The phosphocarrier protein HPr poses a problem of mixed chemistry. The site in question consists largely of strands, where hydrophobic side chains lie among charged ones. A binder must cover the nonpolar surface while giving any polar groups it buries a substitute for water.

Target sequence: MLRAALLTIQTAQNIVIVQEVVVKNQAGLHTRPAAAVVKLASRFKSDFFIEMQGVVINAKSIIGVMSLAAPKGTKLTLKLDGEDADEAARQLVEFFEQGFGEQ

Starting binder, a nanobody: EVQVVESGGGLVQPGGSLRLSCAASGFSSSINIDIIGWYRQAPGNQHERVAIIFRSGFTHYPDSVKGRFTISRDNAKNTGYLQMNSLKSEDTAVYYCATIVIPSPGSPPRYWGQGTQVTVSS

Backbone model:
């Protein structure tokens, strides 16, 4: 492979984004916020994964997100890979920081 | 200093199989590979991630290859593998391996190999 072809791939692909968030709403990451997280994530082309205590799930899957059973106070690591990963991470972090619009 | 080298590409008939390898070196003992990913790019197309494996063993595949491709890794050797079965002409592409180390905060560095050509043709 030529160096130019490698540079083309690296230029067309954003760097993987890693962000830490805390579940802030009283009820935790239950069905409603889990569905909302998946819906927000699905607006982006980037793959989205969440890691909790060494367990990784596909965060574009409601079954995946719900399997975390993350209560209030849980620390999660968001991992995004794709060309729109920066903007996706920004919106997802904000959504977690707002407690999914719940108390 | 960090090097990623792919191997195992070649010419194969439809329905055939290939096994790609991704050997990563130059890491210090304090750096651990978190993610190994395989990506491909065909002429005239944008790149596509076809497999990802986390240090935990969690894997993810797009629908285009699910059930046909299997990613695995040997953490002791810092090596990833892509077993490609039931190959189709649309799998023809240059395949690239990328490694992502467990990060400092923000955007962890991704290390790419040079690519290996896979051609599926009768």
């Amino acid at each position: 492979m030529l160096r130019a072809a490698l540079l083309t791939i690296q230029t067309a692909q954003n760097i993987v984004i890693v962000q830490e968030v805390v579940v802030k709403n009283q009820a935790g990451l239950h069905t409603r916020p889990a569905a909302a997280v998946v819906k927000l994530a699905s607006r982006f082309k980037s793959d989205f994964f969440i890691e909790m205590q060494g367990v990784v799930i596909n965060a574009k899957s409601i079954i995946g997100v719900m399997s975390l059973a993350a209560p209030k106070g849980t620390k999660l690591t968001l991992k995004l890979d794709g060309e729109d990963a920066d903007e996706a991470a920004r919106q997802l972090v904000e959504f977690f920081e707002q407690g999914f619009g719940e108390q | 200093e960090v090097q990623v080298v792919e191997s195992g590409g070649g010419l194969v008939q439809p329905g055939g199989s290939l096994r790609l390898s991704c050997a990563a070196s130059g890491f210090s003992s304090s750096i651990n590979i978190d993610i190994i990913g395989w990506y491909r790019q065909a002429p005239g197309n944008q790149h596509e991630r076809v497999a990802i494996i986390f240090r935990s063993g969690f894997t993810h595949y797009p629908d285009s290859v699910k059930g046909r491709f299997t990613i695995s890794r040997d953490n002791a050797k810092n090596t990833g593998y892509l077993q490609m079965n039931s190959l189709k002409s649309e799998d023809t592409a240059v395949y690239y391996c990328a490694t992502i180390v467990i990060p400092s905060p923000g955007s962890p560095p991704r290390y790419w190999g040079q690519g290996t050509q896979v051609t599926v043709s009768s």

Residues are numbered sequentially along each chain, not by an antibody scheme. All structures and binding outcomes here are computed, and none comes from an assay.

At the start, the binder's CDR2 loop lies against target Phe49 and Val56, CDR3 runs along target Val16 and Val18, and framework Arg49 pairs with target Asp47 and Asp81. Each step edits the parent sequence, meaning the best design so far.

## Step 1: Phe58→Asp

Set against the parent sequence, the Phe58→Asp variant is predicted to bind far worse. In CDR2, Phe58 rests against target Phe49, Val56, Ile57 and Asn58, whereas the variant cannot be placed reliably. In this sequence, trading the ring for a charge probably sacrifices packing without compensation.

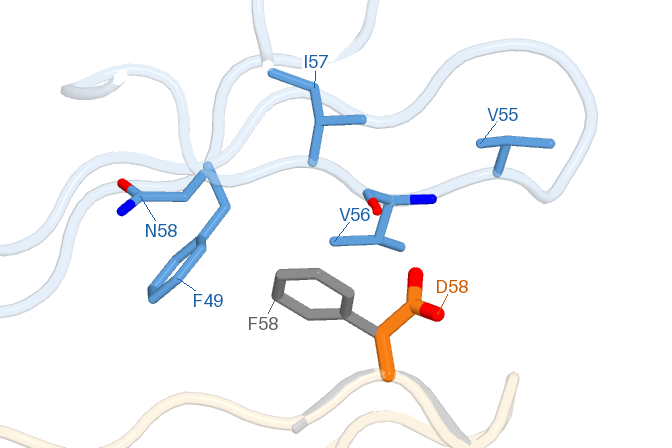
Phe58→Asp laid onto the parent's pose, with the old side chain gray, the new one orange, and target Phe49 and Val55 to Asn58 blue. In every panel, a dashed line is a polar contact in that particular model; a bond that most other predictions lack is treated as absent in the text.

## Step 2: Phe58→Ile

Were the binder to take on Phe58→Ile, the predicted result would be a large loss of binding. No dependable binding geometry emerges. Hydrophobicity alone apparently does not replace the flat ring's fit against the target.

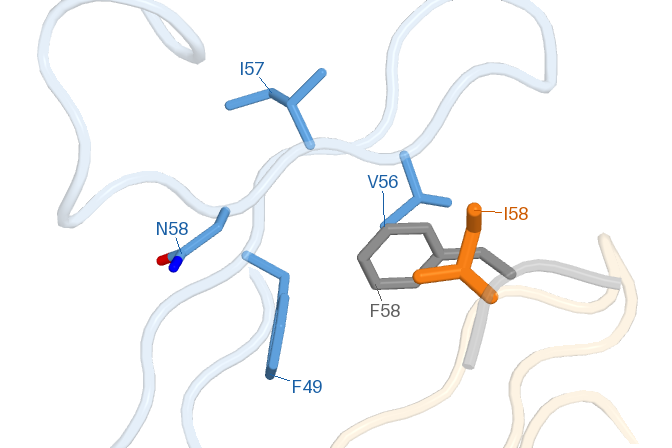
Phe58→Ile beside target Phe49, Val56, Ile57 and Asn58.

## Step 3: Arg110→Lys

Once Arg110→Lys is made in CDR3, binding is expected to increase. Arginine forms a hydrogen bond to target Gln13 and a salt bridge with target Asp81. Lysine gives up the hydrogen bond, keeps the bridge and leans on target Val16, suggesting that its slimmer chain better suits this mixed surface. The edit is carried forward.

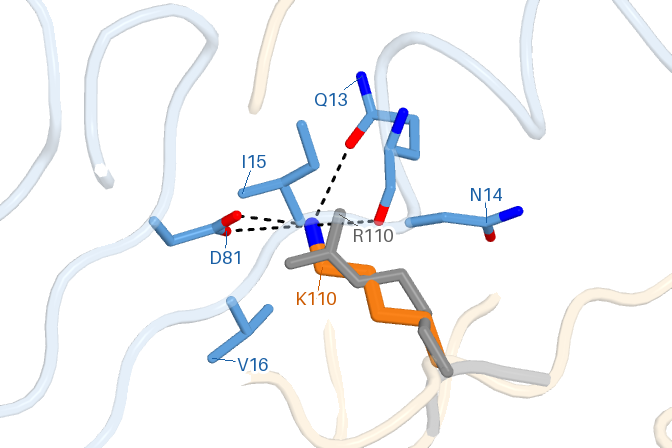
Arg110→Lys with target Gln13 to Val16 and Asp81.

## Step 4: Phe58→Ile

With Lys110 in place, Phe58→Ile is computed to be strongly unfavorable. Replacing the ring that covers target Phe49 and Val56 again leaves the complex uncertain, so the gain in CDR3 does not rescue isoleucine.

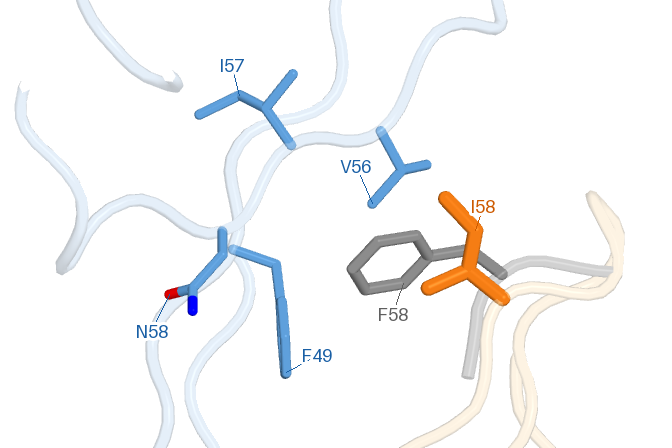
Phe58→Ile near target Phe49 and Val56 to Asn58.

## Step 5: Asp34→Pro

The Asp34→Pro variant is expected to show much weaker binding than the parent sequence. In CDR1, Asp34 pairs with target Lys79 but also sits near the like charge of target Glu51. Proline yields no reliable complex. Losing the salt bridge, or constraining the backbone, may outweigh any relief from repulsion.

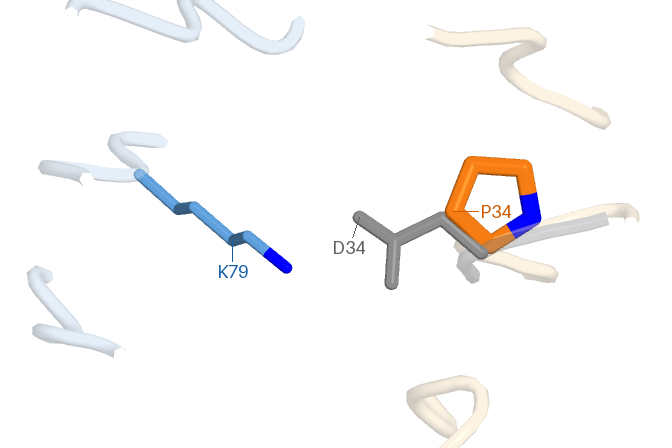
Asp34→Pro beside target Lys79.

## Step 6: His60→Leu and Gly106→Ile

With His60→Leu and Gly106→Ile, the binder is predicted to hold the target far less tightly. His60 in CDR2 contacts target Phe49, and Gly106 in CDR3 shares a backbone hydrogen bond with target Val18. The variant has no convincing placement. Isoleucine could disturb the backbone pairing, but either edit may be responsible.

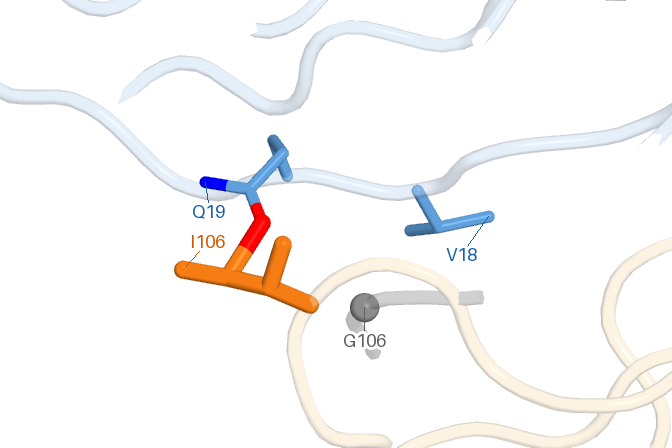
Gly106→Ile with target Val18 and Gln19.

## Step 7: Ser56→Tyr

Compared with the parent sequence, Ser56→Tyr gives far worse computed binding. Ser56 in CDR2 only grazes target Gly54 and Val56, while tyrosine presses against that glycine. The added contact does not explain the loss, though the loop may accommodate bulk poorly.

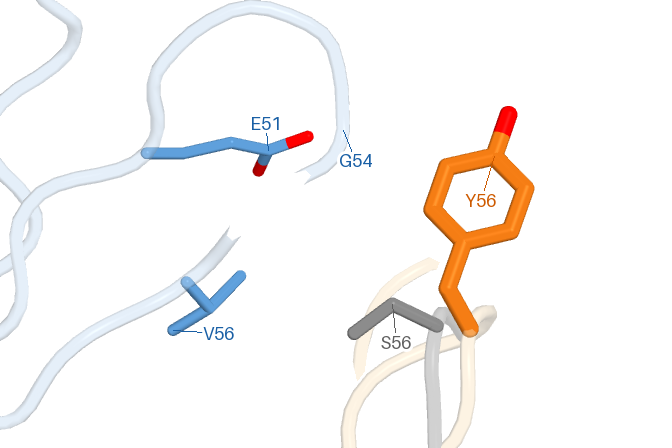
Ser56→Tyr near target Glu51, Gly54 and Val56.

## Step 8: Ser56→His

Were Ser56→His adopted, the expected result would be a loss of binding, less severe than with tyrosine. In place of serine's glancing contact, histidine lies against target Gly54 and hydrogen-bonds to its backbone. Binder Pro103 gains contact with target Val18, and binder Arg55 pairs with target Glu51 while approaching the positive target Lys79. That repulsion, or the ring's bulk, may outweigh the gains.

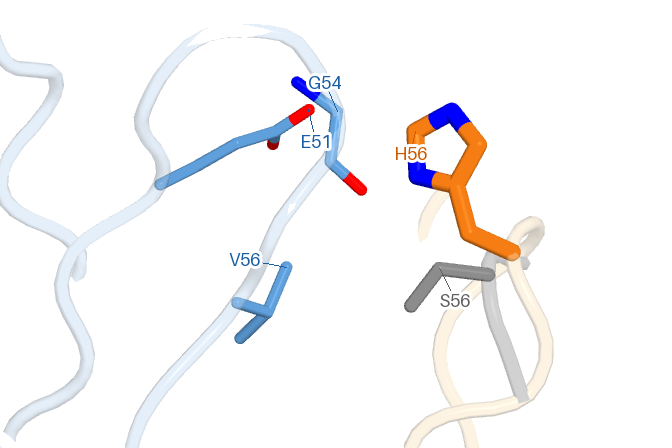
Ser56→His near target Glu51, Gly54 and Val56.

## Step 9: Phe54→Tyr

Once Phe54→Tyr is introduced, binding is expected to fall sharply. Phe54 in CDR2 nestles against target Phe49 and Val56, and the tyrosine variant cannot be positioned with confidence. The only addition is a hydroxyl, which may be costly to bury against these nonpolar side chains.

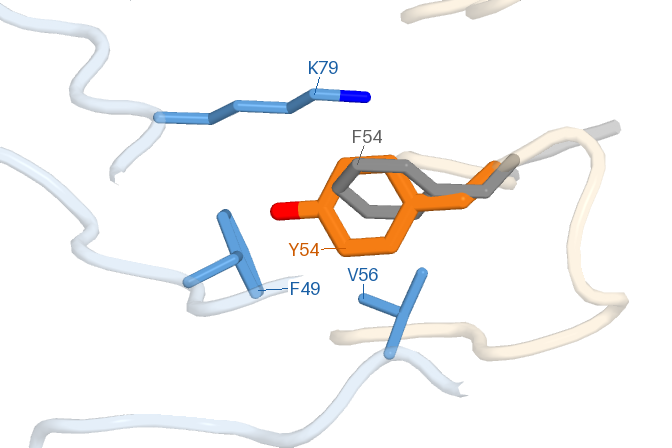
Phe54→Tyr laid onto the parent's pose, with target Phe49, Val56 and Lys79.

## Step 10: Phe58→Trp and Ser107→Asn

Together, Phe58→Trp and Ser107→Asn are modelled as highly unfavorable, and the bound arrangement is unresolved. Ser107 in CDR3 merely brushes target Val16 and Ile17, whereas Phe58 is well seated around target Val56. Tryptophan may be too large there, but the effects of the two edits cannot be separated.

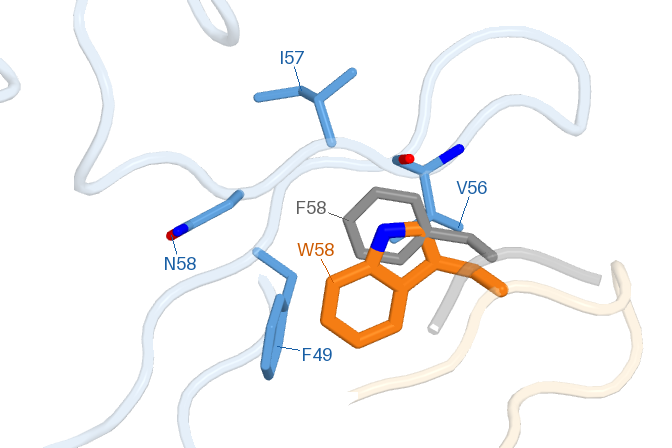
Phe58→Trp beside target Phe49 and Val56 to Asn58.

## Step 11: Ser56→Gly and Ile100→Val

The variant with Ser56→Gly and Ile100→Val is expected to bind more strongly than the parent sequence. Gly56 loses serine's faint contact, and Val100 in CDR3 only skims target Val16, on which isoleucine rests.

The gains lie elsewhere. Binder Pro108 and Lys110 form backbone hydrogen bonds with target Val16 and Asn14, respectively, and Lys110 also meets target Ile15. Smaller side chains may let CDR3 settle along the strand, although neither edit can be credited alone. Both are carried forward.

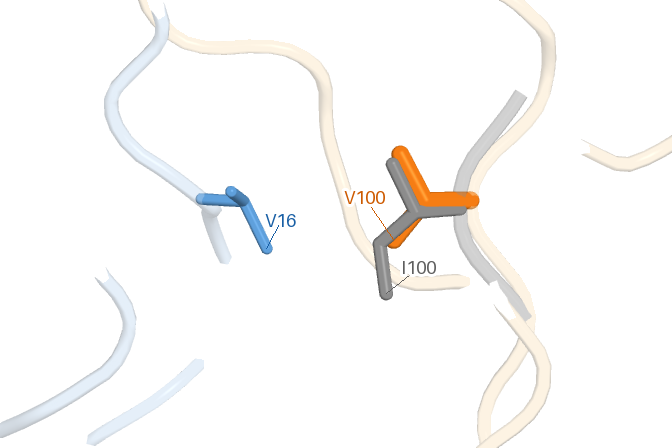
Ile100→Val beside target Val16.

## Step 12: Lys110→Arg

With Lys110→Arg, the binder is predicted to bind much less tightly. Lys110 lies along target Asn14 to Val16, hydrogen-bonds to the backbones of target Gln13 and Asn14, and pairs with target Asp81. Arginine keeps only the salt bridge. Binder Ser107 leaves target Ile15 and bonds to the backbone of target Val16, while binder Pro108 loses its bond there. Shape seems to matter as well as charge.

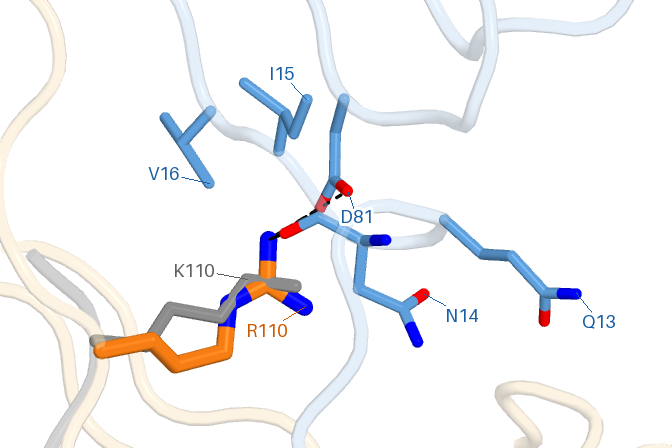
Lys110→Arg with target Gln13 to Val16 and Asp81.

## Step 13: Asp34→Pro

Against the current parent sequence, Asp34→Pro is again predicted to bind far worse. The carboxylate that pairs with target Lys79 is gone, and no trustworthy complex emerges. Lost charge and backbone strain both remain plausible causes.

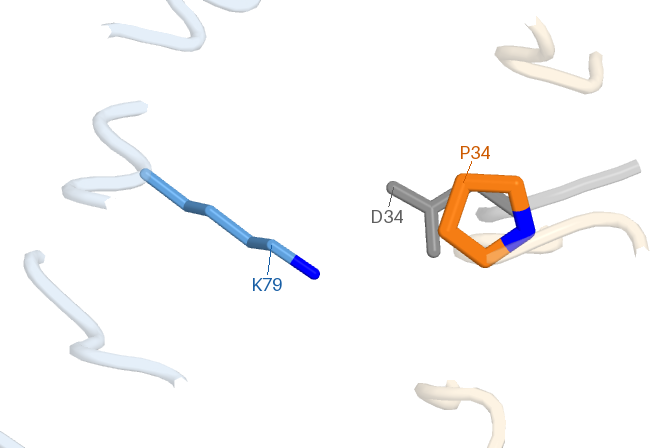
Asp34→Pro near target Lys79.

## Step 14: Gly106→Phe and Ser107→Leu

Were the binder to acquire Gly106→Phe and Ser107→Leu, modelled binding would drop steeply. Gly106 bonds to the backbone of target Val18 and Ser107 contacts target Ile15, but neither replacement keeps a lasting contact. Hydrogen bonds from binder Pro108 to target Val16, and from binder His47 and Lys110 to target Gln13, also disappear, although binder Phe54 gains contact with target Lys79. The bulkier pair probably displaces CDR3 from the strand.

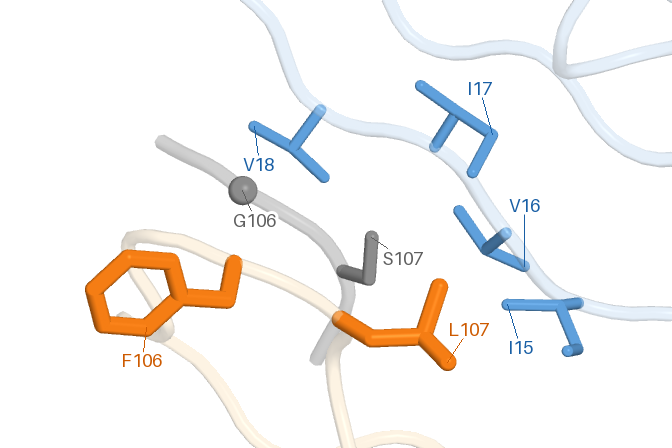
Gly106→Phe and Ser107→Leu along target Ile15 to Val18.

## Step 15: Pro108→Ala

Pro108→Ala is predicted to be roughly neutral. Alanine loses proline's packing against target Val18 but preserves the backbone hydrogen bond with target Val16, suggesting that this CDR3 position works mainly through its backbone. The parent sequence retains proline.

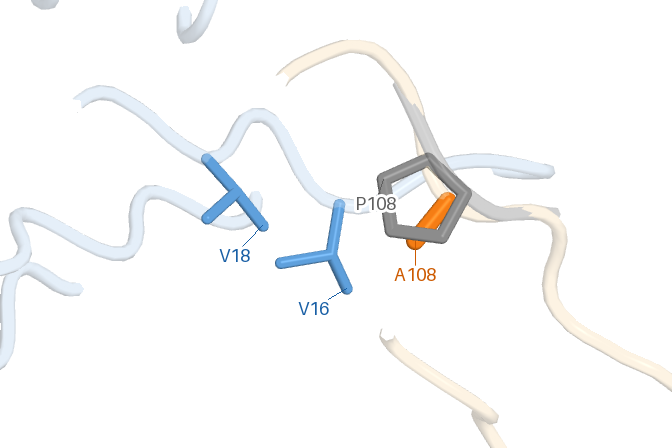
Pro108→Ala beside target Val16 and Val18.

## Step 16: Phe58→Asp

The Phe58→Asp variant is now expected to bind more strongly than the parent sequence. Aspartate gives up the ring's contacts with target Phe49, Ile57 and Asn58, but stays against target Val56 and hydrogen-bonds to its backbone. Binder His60 bonds to that backbone too and takes over the contacts with Ile57 and Asn58. Meanwhile, binder His47 lets go of target Gln13, and binder Arg49 loses its bridge to target Asp81.

The same edit fares badly in step 1. Lys110, Gly56 and Val100 are the only differences, and a better anchored CDR3 may now allow CDR2 to rearrange. Asp58 is carried forward.

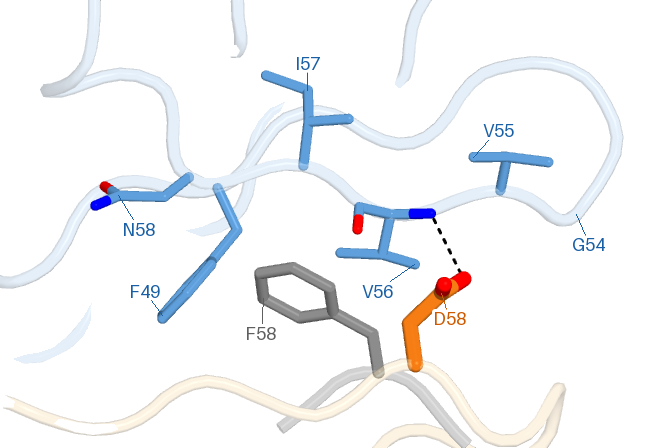
Phe58→Asp with target Phe49 and Gly54 to Asn58.

## Step 17: Lys110→Asn

With Lys110→Asn, the binder is predicted to grip the target far more weakly, and its placement becomes uncertain. Short, neutral asparagine cannot reproduce lysine's salt bridge with target Asp81, and probably covers less of target Asn14 to Val16. Lysine stays.

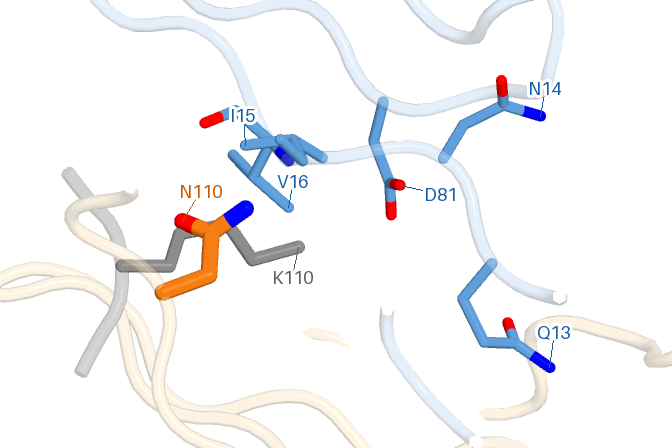
Lys110→Asn with target Gln13 to Val16 and Asp81.

## What the site asks of a binder

The best design, from step 16, combines Ser56→Gly, Phe58→Asp, Ile100→Val and Arg110→Lys. It is predicted to bind far better than the start, through a confidently modelled interface.

Final sequence: EVQVVESGGGLVQPGGSLRLSCAASGFSSSINIDIIGWYRQAPGNQHERVAIIFRGGDTHYPDSVKGRFTISRDNAKNTGYLQMNSLKSEDTAVYYCATVVIPSPGSPPKYWGQGTQVTVSS

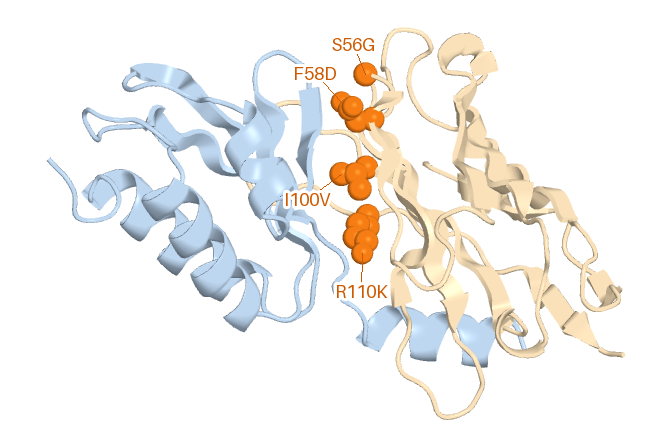
The final complex, with the target pale blue, the binder pale orange, and side chains that differ from the start as orange spheres.

The predictions favor a CDR3 whose backbone pairs with target Val18, Val16 and Asn14 through binder positions 106, 108 and 110. Lysine is preferred at 110, where it combines packing with a salt bridge to target Asp81. Position 108 accepts proline or alanine.

In CDR2, they favor Phe54 against target Phe49 and Val56, with binder Asp58 and His60 bonding to the target backbone. Aspartate's advantage appears only in the sequence already carrying Lys110 and the small pair Gly56 and Val100. The unedited framework completes the interface: Tyr39 and Arg49 engage target Asp81 and Asp47, and Tyr96 and Trp112 cover target Ile9.

The predictions disfavor proline at binder position 34, tyrosine at 54, tyrosine or histidine at 56, isoleucine at 58, and arginine or asparagine at 110. Bulk at 106 and 107 and tryptophan at 58 also look best avoided, although that evidence comes only from paired edits.